# Shaping an antibody interface against a Rhizobacter BLUF protein

The starting design was an antibody Fv modelled against a BLUF domain-containing protein from Rhizobacter sp. Every structure and every change in binding described here was predicted by computation, not measured.

Target sequence: MSATDLVSCVLWVSWLAPETSLSVVKDIWQTSRQRNATLGLTGAVIFDGERFCELLEGPVLDISAVYRDVEADARHTGLRVLHISTGGAPRRQKQWCSGYCDASALDIFFDEAGLQGDAAASAFFELLPRCDLSP

Starting Fv: VH: EVKLQESGGGLVQPGGSLKLSCATSGFTYSNKRMYWVRQTPEKRLEWVAYINFYEGITYYPDTVKGRFTISRDNAKNTLYLQMSRLKSEDTAMYYCARRNRSSALEYWGQGTTVTVSS VL: DIVLTQSPSSLSASLGDTITITCHASQNFFSGSSWYQQKPGNIPKLLIYKTTNLHTGVPSRFSGSGSGTGFTLTISSLQPEDIATYYCQQSFGYQLTFGGGTKLEIK

Structure prediction before any mutation:
Amino acid sequence: MSATDLVSCVLWVSWLAPETSLSVVKDIWQTSRQRNATLGLTGAVIFDGERFCELLEGPVLDISAVYRDVEADARHTGLRVLHISTGGAPRRQKQWCSGYCDASALDIFFDEAGLQGDAAASAFFELLPRCDLSP
Amino acid sequence: EVKLQESGGGLVQPGGSLKLSCATSGFTYSNKRMYWVRQTPEKRLEWVAYINFYEGITYYPDTVKGRFTISRDNAKNTLYLQMSRLKSEDTAMYYCARRNRSSALEYWGQGTTVTVSS
Amino acid sequence: DIVLTQSPSSLSASLGDTITITCHASQNFFSGSSWYQQKPGNIPKLLIYKTTNLHTGVPSRFSGSGSGTGFTLTISSLQPEDIATYYCQQSFGYQLTFGGGTKLEIK
């Protein structure tokens, strides 16, 4: 990995907004996939049927712009950042993927003593092989 | 030992209202996901309300949305179901149930019968 | 909408038989399946969760299998106390869907 391949990384969690239809998730991901591909952002989002966990990789300015849109999105609530890394990390994903996991898989990110920092990012990447991911 | 006990069922006329309660004990209630599930006279099982532990977010199937309201009182370890504009098809045995981490209903109460009849 | 098709709707079998009950989901929900037993006059009780895991106190003659959209409950060495209606359940987050039930009678 060269200095030009080093990326920033943000990991966050949230809950589907109250009384929001599950079909909304498909719409969110369709828009996100197109935007992230255009910006060259990679990573993954995982949904367990009521909770989201997402990691984005790429240039810090592009991640910041996307995060502001995520903050403003009324289709989820309880947004909380678990990890931020500014440069110095290798890109871990080839593209941005979306996927589903079973109901208990995200507990480690939401439990009261929940993971943060590098431990949270490591746990996220360990989770991905157990998820049904789609480019 | 985990206990769930429903109360508040009875006979009510169409268009009427009823409030069910579910007293819980033997576990930490405040961090559990809870359901109301009903069993119709035809023995079909249907969920009718869900409440989680994060800010009490609630969800309902379309069949009862707008007519039923689930709520919880964590200080009293009690789950509630407010039912309004009741219809004959709401006649059922109503159970409260605690969801485990794997989306199974591990503990069920004994149920309370609601009969909607003119 | 989640559709969960359970078959057969009723089943008559002899003591000692092995029987299977199937459950087919319209979509893959990744939560696996849960199975419940309701004996006449009683409340539903959890038998199996997450497709294969026996709930505490459930005899080992009950087993579950499946993946994706197809799931099976198997009861071996049928006993008289197995007379019950059996329900499968799937979930996606807060949404629960139950099968229509399989009424088991023993000859």

Residues are numbered sequentially along each chain, without an antibody numbering scheme.

The heavy chain gathered around target E50, forming salt bridges through R33 and R99 and hydrogen bonds through Y50 and N52. Heavy-chain F53 and Y54 rested on target W15, heavy-chain residues 57 to 60 followed the target's L16–E19 loop, and heavy-chain R101 paired with target D107 and D111. Light-chain F92, Y94 and Q95 surrounded target L22, while light-chain F30 lay against target D132. Each design was built from the best so far, called the baseline, and compared with it.

## The target loops around G49 and Y100

The first design combined heavy-chain S103F with light-chain F30R+S31W, and the modelled interface improved greatly. Both serines had offered little contact. Now heavy-chain F103 covered target G49 and A103, while light-chain W31 lay across target D48, G49, Y100, D102 and A103 and hydrogen-bonded to the backbone of D48 and C101. Light-chain R30 added a salt bridge to target D132 and a hydrogen bond to the Y100 backbone.

Large rings probably suited these loops because glycine and alanine leave the backbone accessible, although no edit could be credited alone. All three were carried forward.

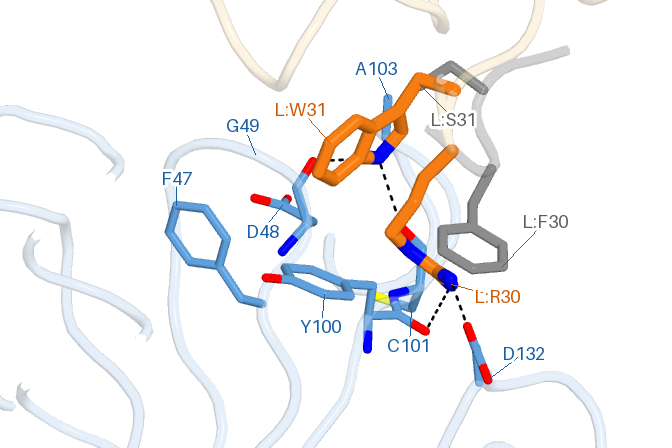
Light-chain F30R+S31W beside target D48, G49, Y100, C101 and D132, with old side chains gray, new ones orange and target residues blue. In every panel, a dashed line is a polar contact in that particular model; the text follows the consensus of the predictions, so the two can differ.

Heavy-chain N52H+I57R with light-chain W31S was predicted to be very harmful. The complex could not be placed reliably, leaving only the old contacts to interpret. Both heavy-chain residues had touched target W15, and a light-chain serine could hardly span the two loops that W31 had covered. The baseline was retained.

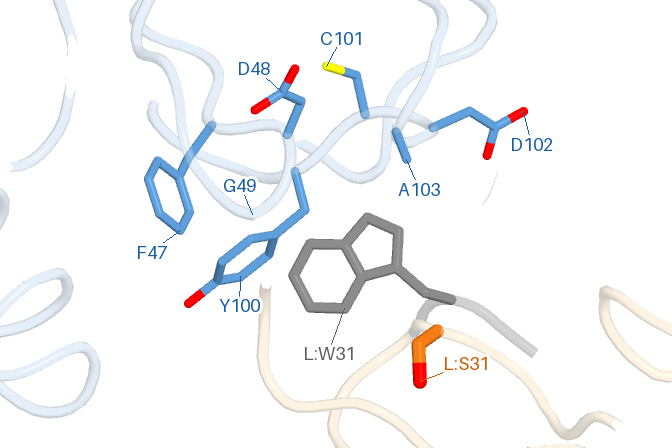
Light-chain W31S beside target F47–G49 and Y100–A103.

## Target W15, E50 and their neighbours

With heavy-chain Y54F+R99E, the modelled interface deteriorated sharply, and no dependable pose emerged. Y54F removed only a hydroxyl from a ring resting on target W15. R99E reversed the charge of a partner of target E50, making repulsion between carboxylates the likelier cause.

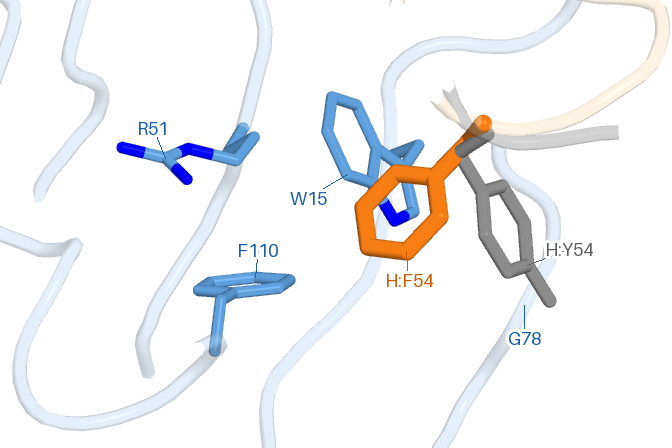
Heavy-chain Y54F, overlaid on the baseline pose, near target W15, R51, G78 and F110.

Heavy-chain F53W+T58D was predicted to be helpful. Where F53 had only grazed target W15, the larger W53 packed against target D107. D58 lost the backbone hydrogen bond that T58 had made with target E19 and merely brushed P18, but heavy-chain K65 gained a hydrogen bond to the target's P18 backbone. The indole's reach or this new framework contact may have supplied the gain. Both edits entered the baseline.

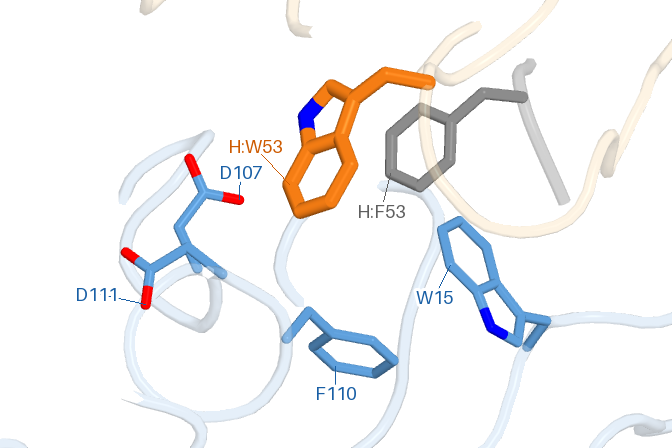
Heavy-chain F53W among target W15, D107, F110 and D111.

## Aromatic contacts across both chains

Pairing heavy-chain Y54M with light-chain W31Y made the modelled interface much worse and left its geometry uncertain. Methionine removed the ring that had met target W15 and F110. Tyrosine kept light-chain position 31 aromatic, but may not have matched the indole's breadth or its hydrogen bond to target C101.

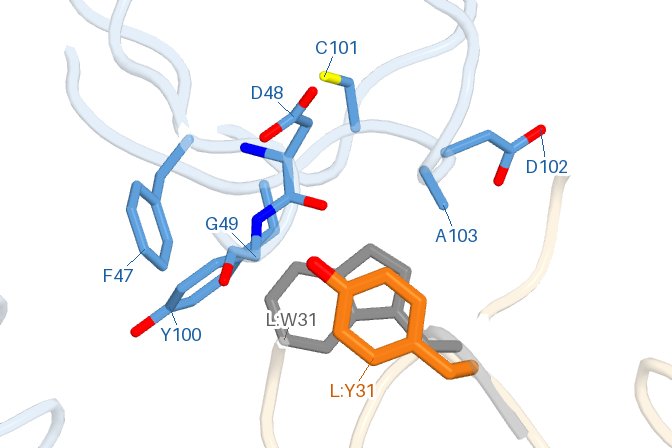
Light-chain W31Y near target F47–G49 and Y100–A103.

Heavy-chain Y59W with light-chain F29L was predicted to be strongly harmful. Heavy-chain Y59 had packed on target P18 and hydrogen-bonded to the L16 backbone; tryptophan bonded to the A17 backbone instead. Hydrogen bonds from heavy-chain N52 and K65 also disappeared, suggesting that the bulkier ring disturbed its surroundings. Neither residue at light-chain position 29 held a steady target contact, so contacts could not explain any effect there.

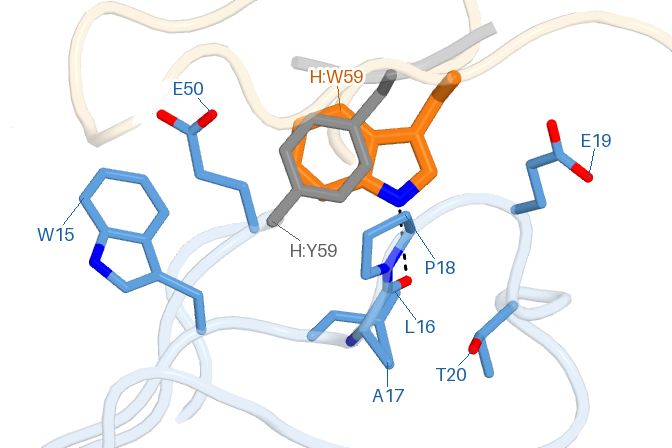
Heavy-chain Y59W alongside target W15–T20 and E50.

Next came heavy-chain W53K with light-chain W31V+Y94I. The modelled interface deteriorated severely, with no trustworthy placement. Three rings had gone: one against target D107, one across the G49 and Y100 loops, and one against L22 and E50. Any attraction between the new lysine and target D107 apparently could not compensate.

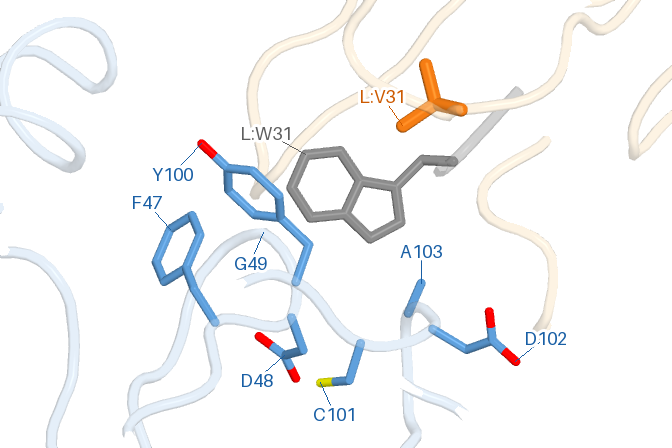
Light-chain W31V, overlaid on the baseline pose, beside target F47–G49 and Y100–A103.

## The acidic patches and target L22

For heavy-chain Y54W+R101T with light-chain R30L, the predicted harm was large. Heavy-chain W54 kept its predecessor's contacts and added target R51 and D107, while heavy-chain T101 moved a backbone hydrogen bond from target S104 to A103. Light-chain L30 still touched target Y100, D102 and D132 but could form neither of arginine's salt bridges. Extra packing seemed a poor exchange for charge pairing, though the edits were not separated.

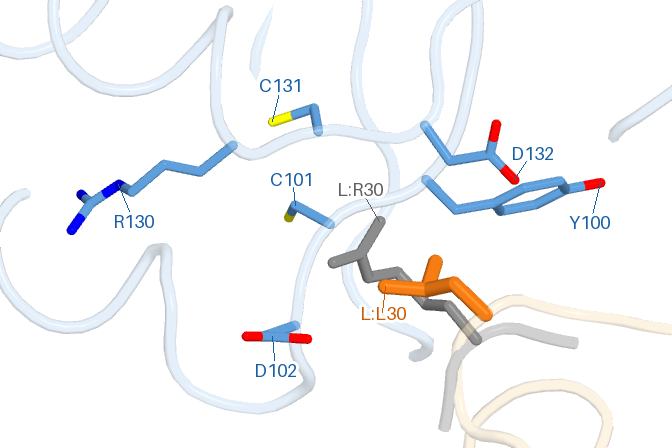
Light-chain R30L beside target Y100–D102 and R130–D132.

Light-chain F92T+Y94M caused a steep deterioration in the modelled interface, and the pose was unresolved. F92 had covered target L22 and S23, while Y94 had lain against L22 and E50. A small threonine and a flexible methionine probably enclosed the target leucine less well than two rings.

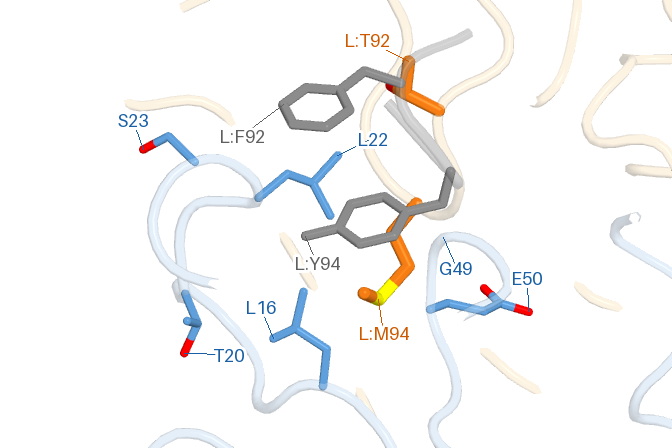
Light-chain F92T+Y94M around target L22, S23, G49 and E50.

Heavy-chain R33I together with light-chain R30L was predicted to be highly harmful. No reliable complex was obtained. In the baseline, heavy-chain R33 had paired with target E50 and D107, and light-chain R30 with target D102 and D132. Hydrocarbon side chains presumably left both acidic patches short of partners.

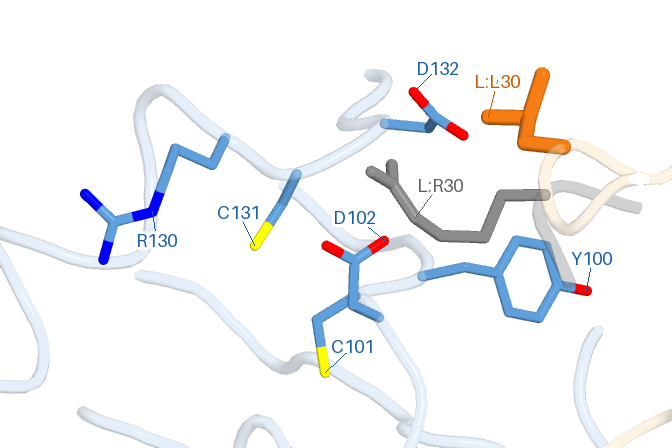
Light-chain R30L, overlaid on the baseline pose, near target Y100, D102 and D132.

Under heavy-chain R33I+D58T, the modelled interface again deteriorated greatly. I33 only skimmed target E50, with both salt bridges gone, and T58 sat loosely by target P18 and E19. Heavy-chain N52 and K65 lost their hydrogen bonds too. The arginine's acidic partners seemed to outweigh its closeness to positively charged target R51, although reverting position 58 may have shared the blame.

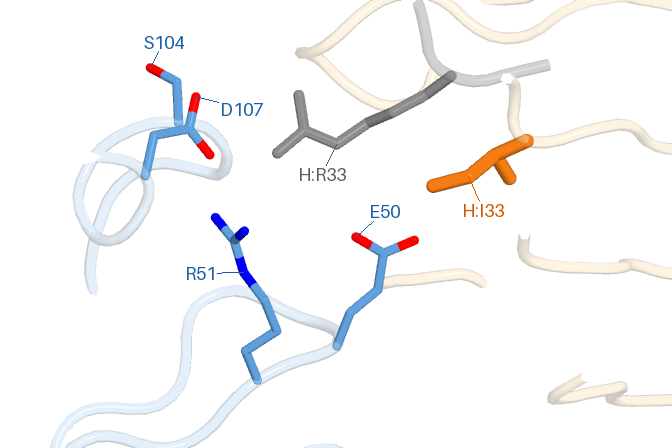
Heavy-chain R33I among target E50, R51, S104 and D107.

## The target's D48–E50 turn and its flanks

Heavy-chain Y59H+F103W with light-chain Y94V was predicted to be harmful. Heavy-chain W103 kept the contacts with target G49 and A103, reached E50 and gained a hydrogen bond to the D48 backbone, but heavy-chain R99 lost its salt bridge to E50. Heavy-chain H59 lacked tyrosine's hydrogen bond to target L16. Light-chain V94 preserved the backbone bond to target G49 while giving up the packing on L22 and E50. Together, the losses apparently exceeded the gains.

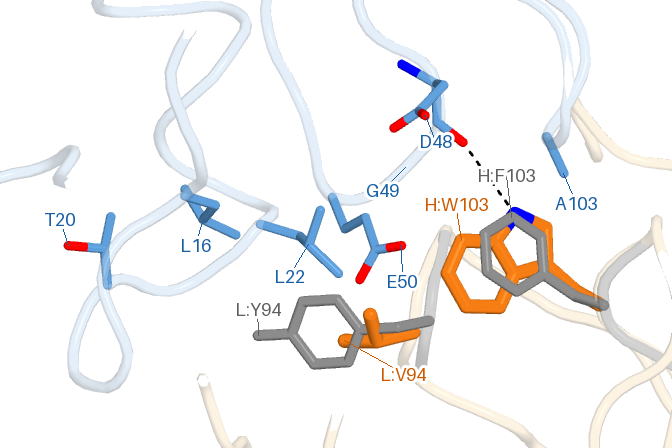
Heavy-chain F103W and light-chain Y94V near target L22, D48, G49, E50 and A103.

With light-chain R30Y+W31K+Y94V, the modelled interface deteriorated drastically and had no well-defined arrangement. The edits removed the charge facing target D102 and D132, the indole between the target loops, and a ring on target L22. A lysine at the neighbouring position evidently did not make up for losing the arginine and both rings.

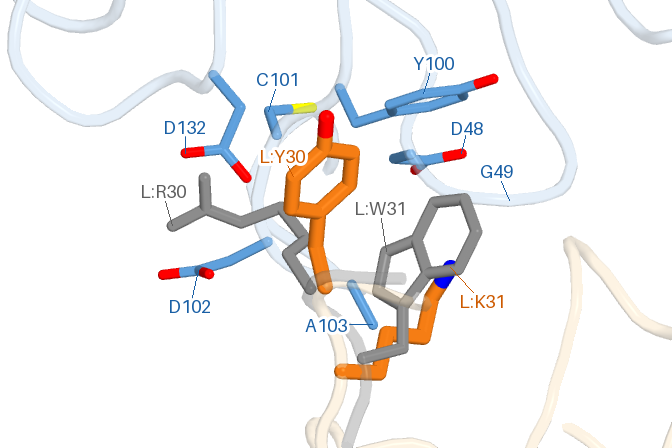
Light-chain R30Y+W31K, overlaid on the baseline pose, beside target D48, G49, Y100, D102 and D132.

Heavy-chain Y50K+S102I was predicted to do substantial harm, and the Fv could not be positioned with confidence. Y50 had both packed against target E50 and hydrogen-bonded to it. Lysine offered a complementary charge, but perhaps not the same fit. Alternatively, isoleucine may have crowded the spot where S102 had lightly touched target A103.

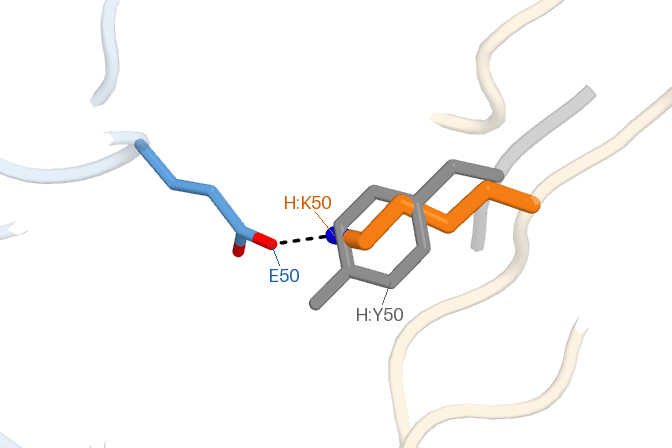
Heavy-chain Y50K next to target E50.

Heavy-chain R99Y with light-chain R30H made the modelled interface far worse, and the pose shifted. The salt bridges from these arginines to target E50, D102 and D132 vanished. Heavy-chain Y99 instead met target L61, and light-chain H30 met target Y67 and V81, suggesting that the charge pairs had helped locate the Fv on its site.

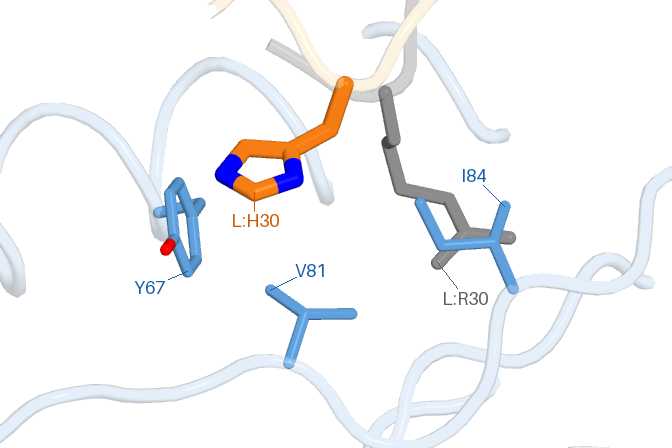
Light-chain R30H near target Y67, V81 and I84, with the baseline binder overlaid on the new pose.

## The whole interface

The best design overall carried heavy-chain F53W+T58D+S103F and light-chain F30R+S31W, from the first and fourth designs. Its interface was confidently modelled, and its predicted binding was far better than that of the start.

Final Fv: VH: EVKLQESGGGLVQPGGSLKLSCATSGFTYSNKRMYWVRQTPEKRLEWVAYINWYEGIDYYPDTVKGRFTISRDNAKNTLYLQMSRLKSEDTAMYYCARRNRSFALEYWGQGTTVTVSS VL: DIVLTQSPSSLSASLGDTITITCHASQNFRWGSSWYQQKPGNIPKLLIYKTTNLHTGVPSRFSGSGSGTGFTLTISSLQPEDIATYYCQQSFGYQLTFGGGTKLEIK

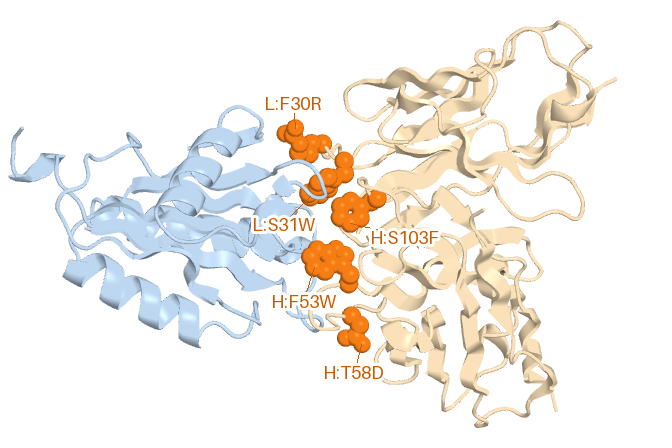
The final complex, with the target pale blue, the binder pale orange and side chains that differ from the start as orange spheres.

The predictions favored arginines facing the target's acids: heavy-chain R33 and R99 at E50, with R33 also reaching D107, and light-chain R30 between D102 and D132. Heavy-chain Y50 and N52 supplied further hydrogen bonds to target E50.

They also favored rings, with light-chain W31 and heavy-chain F103 over the target's G49 and A103 loops, and light-chain F92 and Y94 around target L22. Heavy-chain W53 and Y54 covered target D107, W15 and F110, while heavy-chain Y59 followed the target's L16–P18 stretch.

Because edits always came in groups, each positional preference remained an inference. Overall, the predictions disfavored designs that neutralized or reversed those arginines, shrank those rings, or added bulk at the expense of existing salt bridges and hydrogen bonds.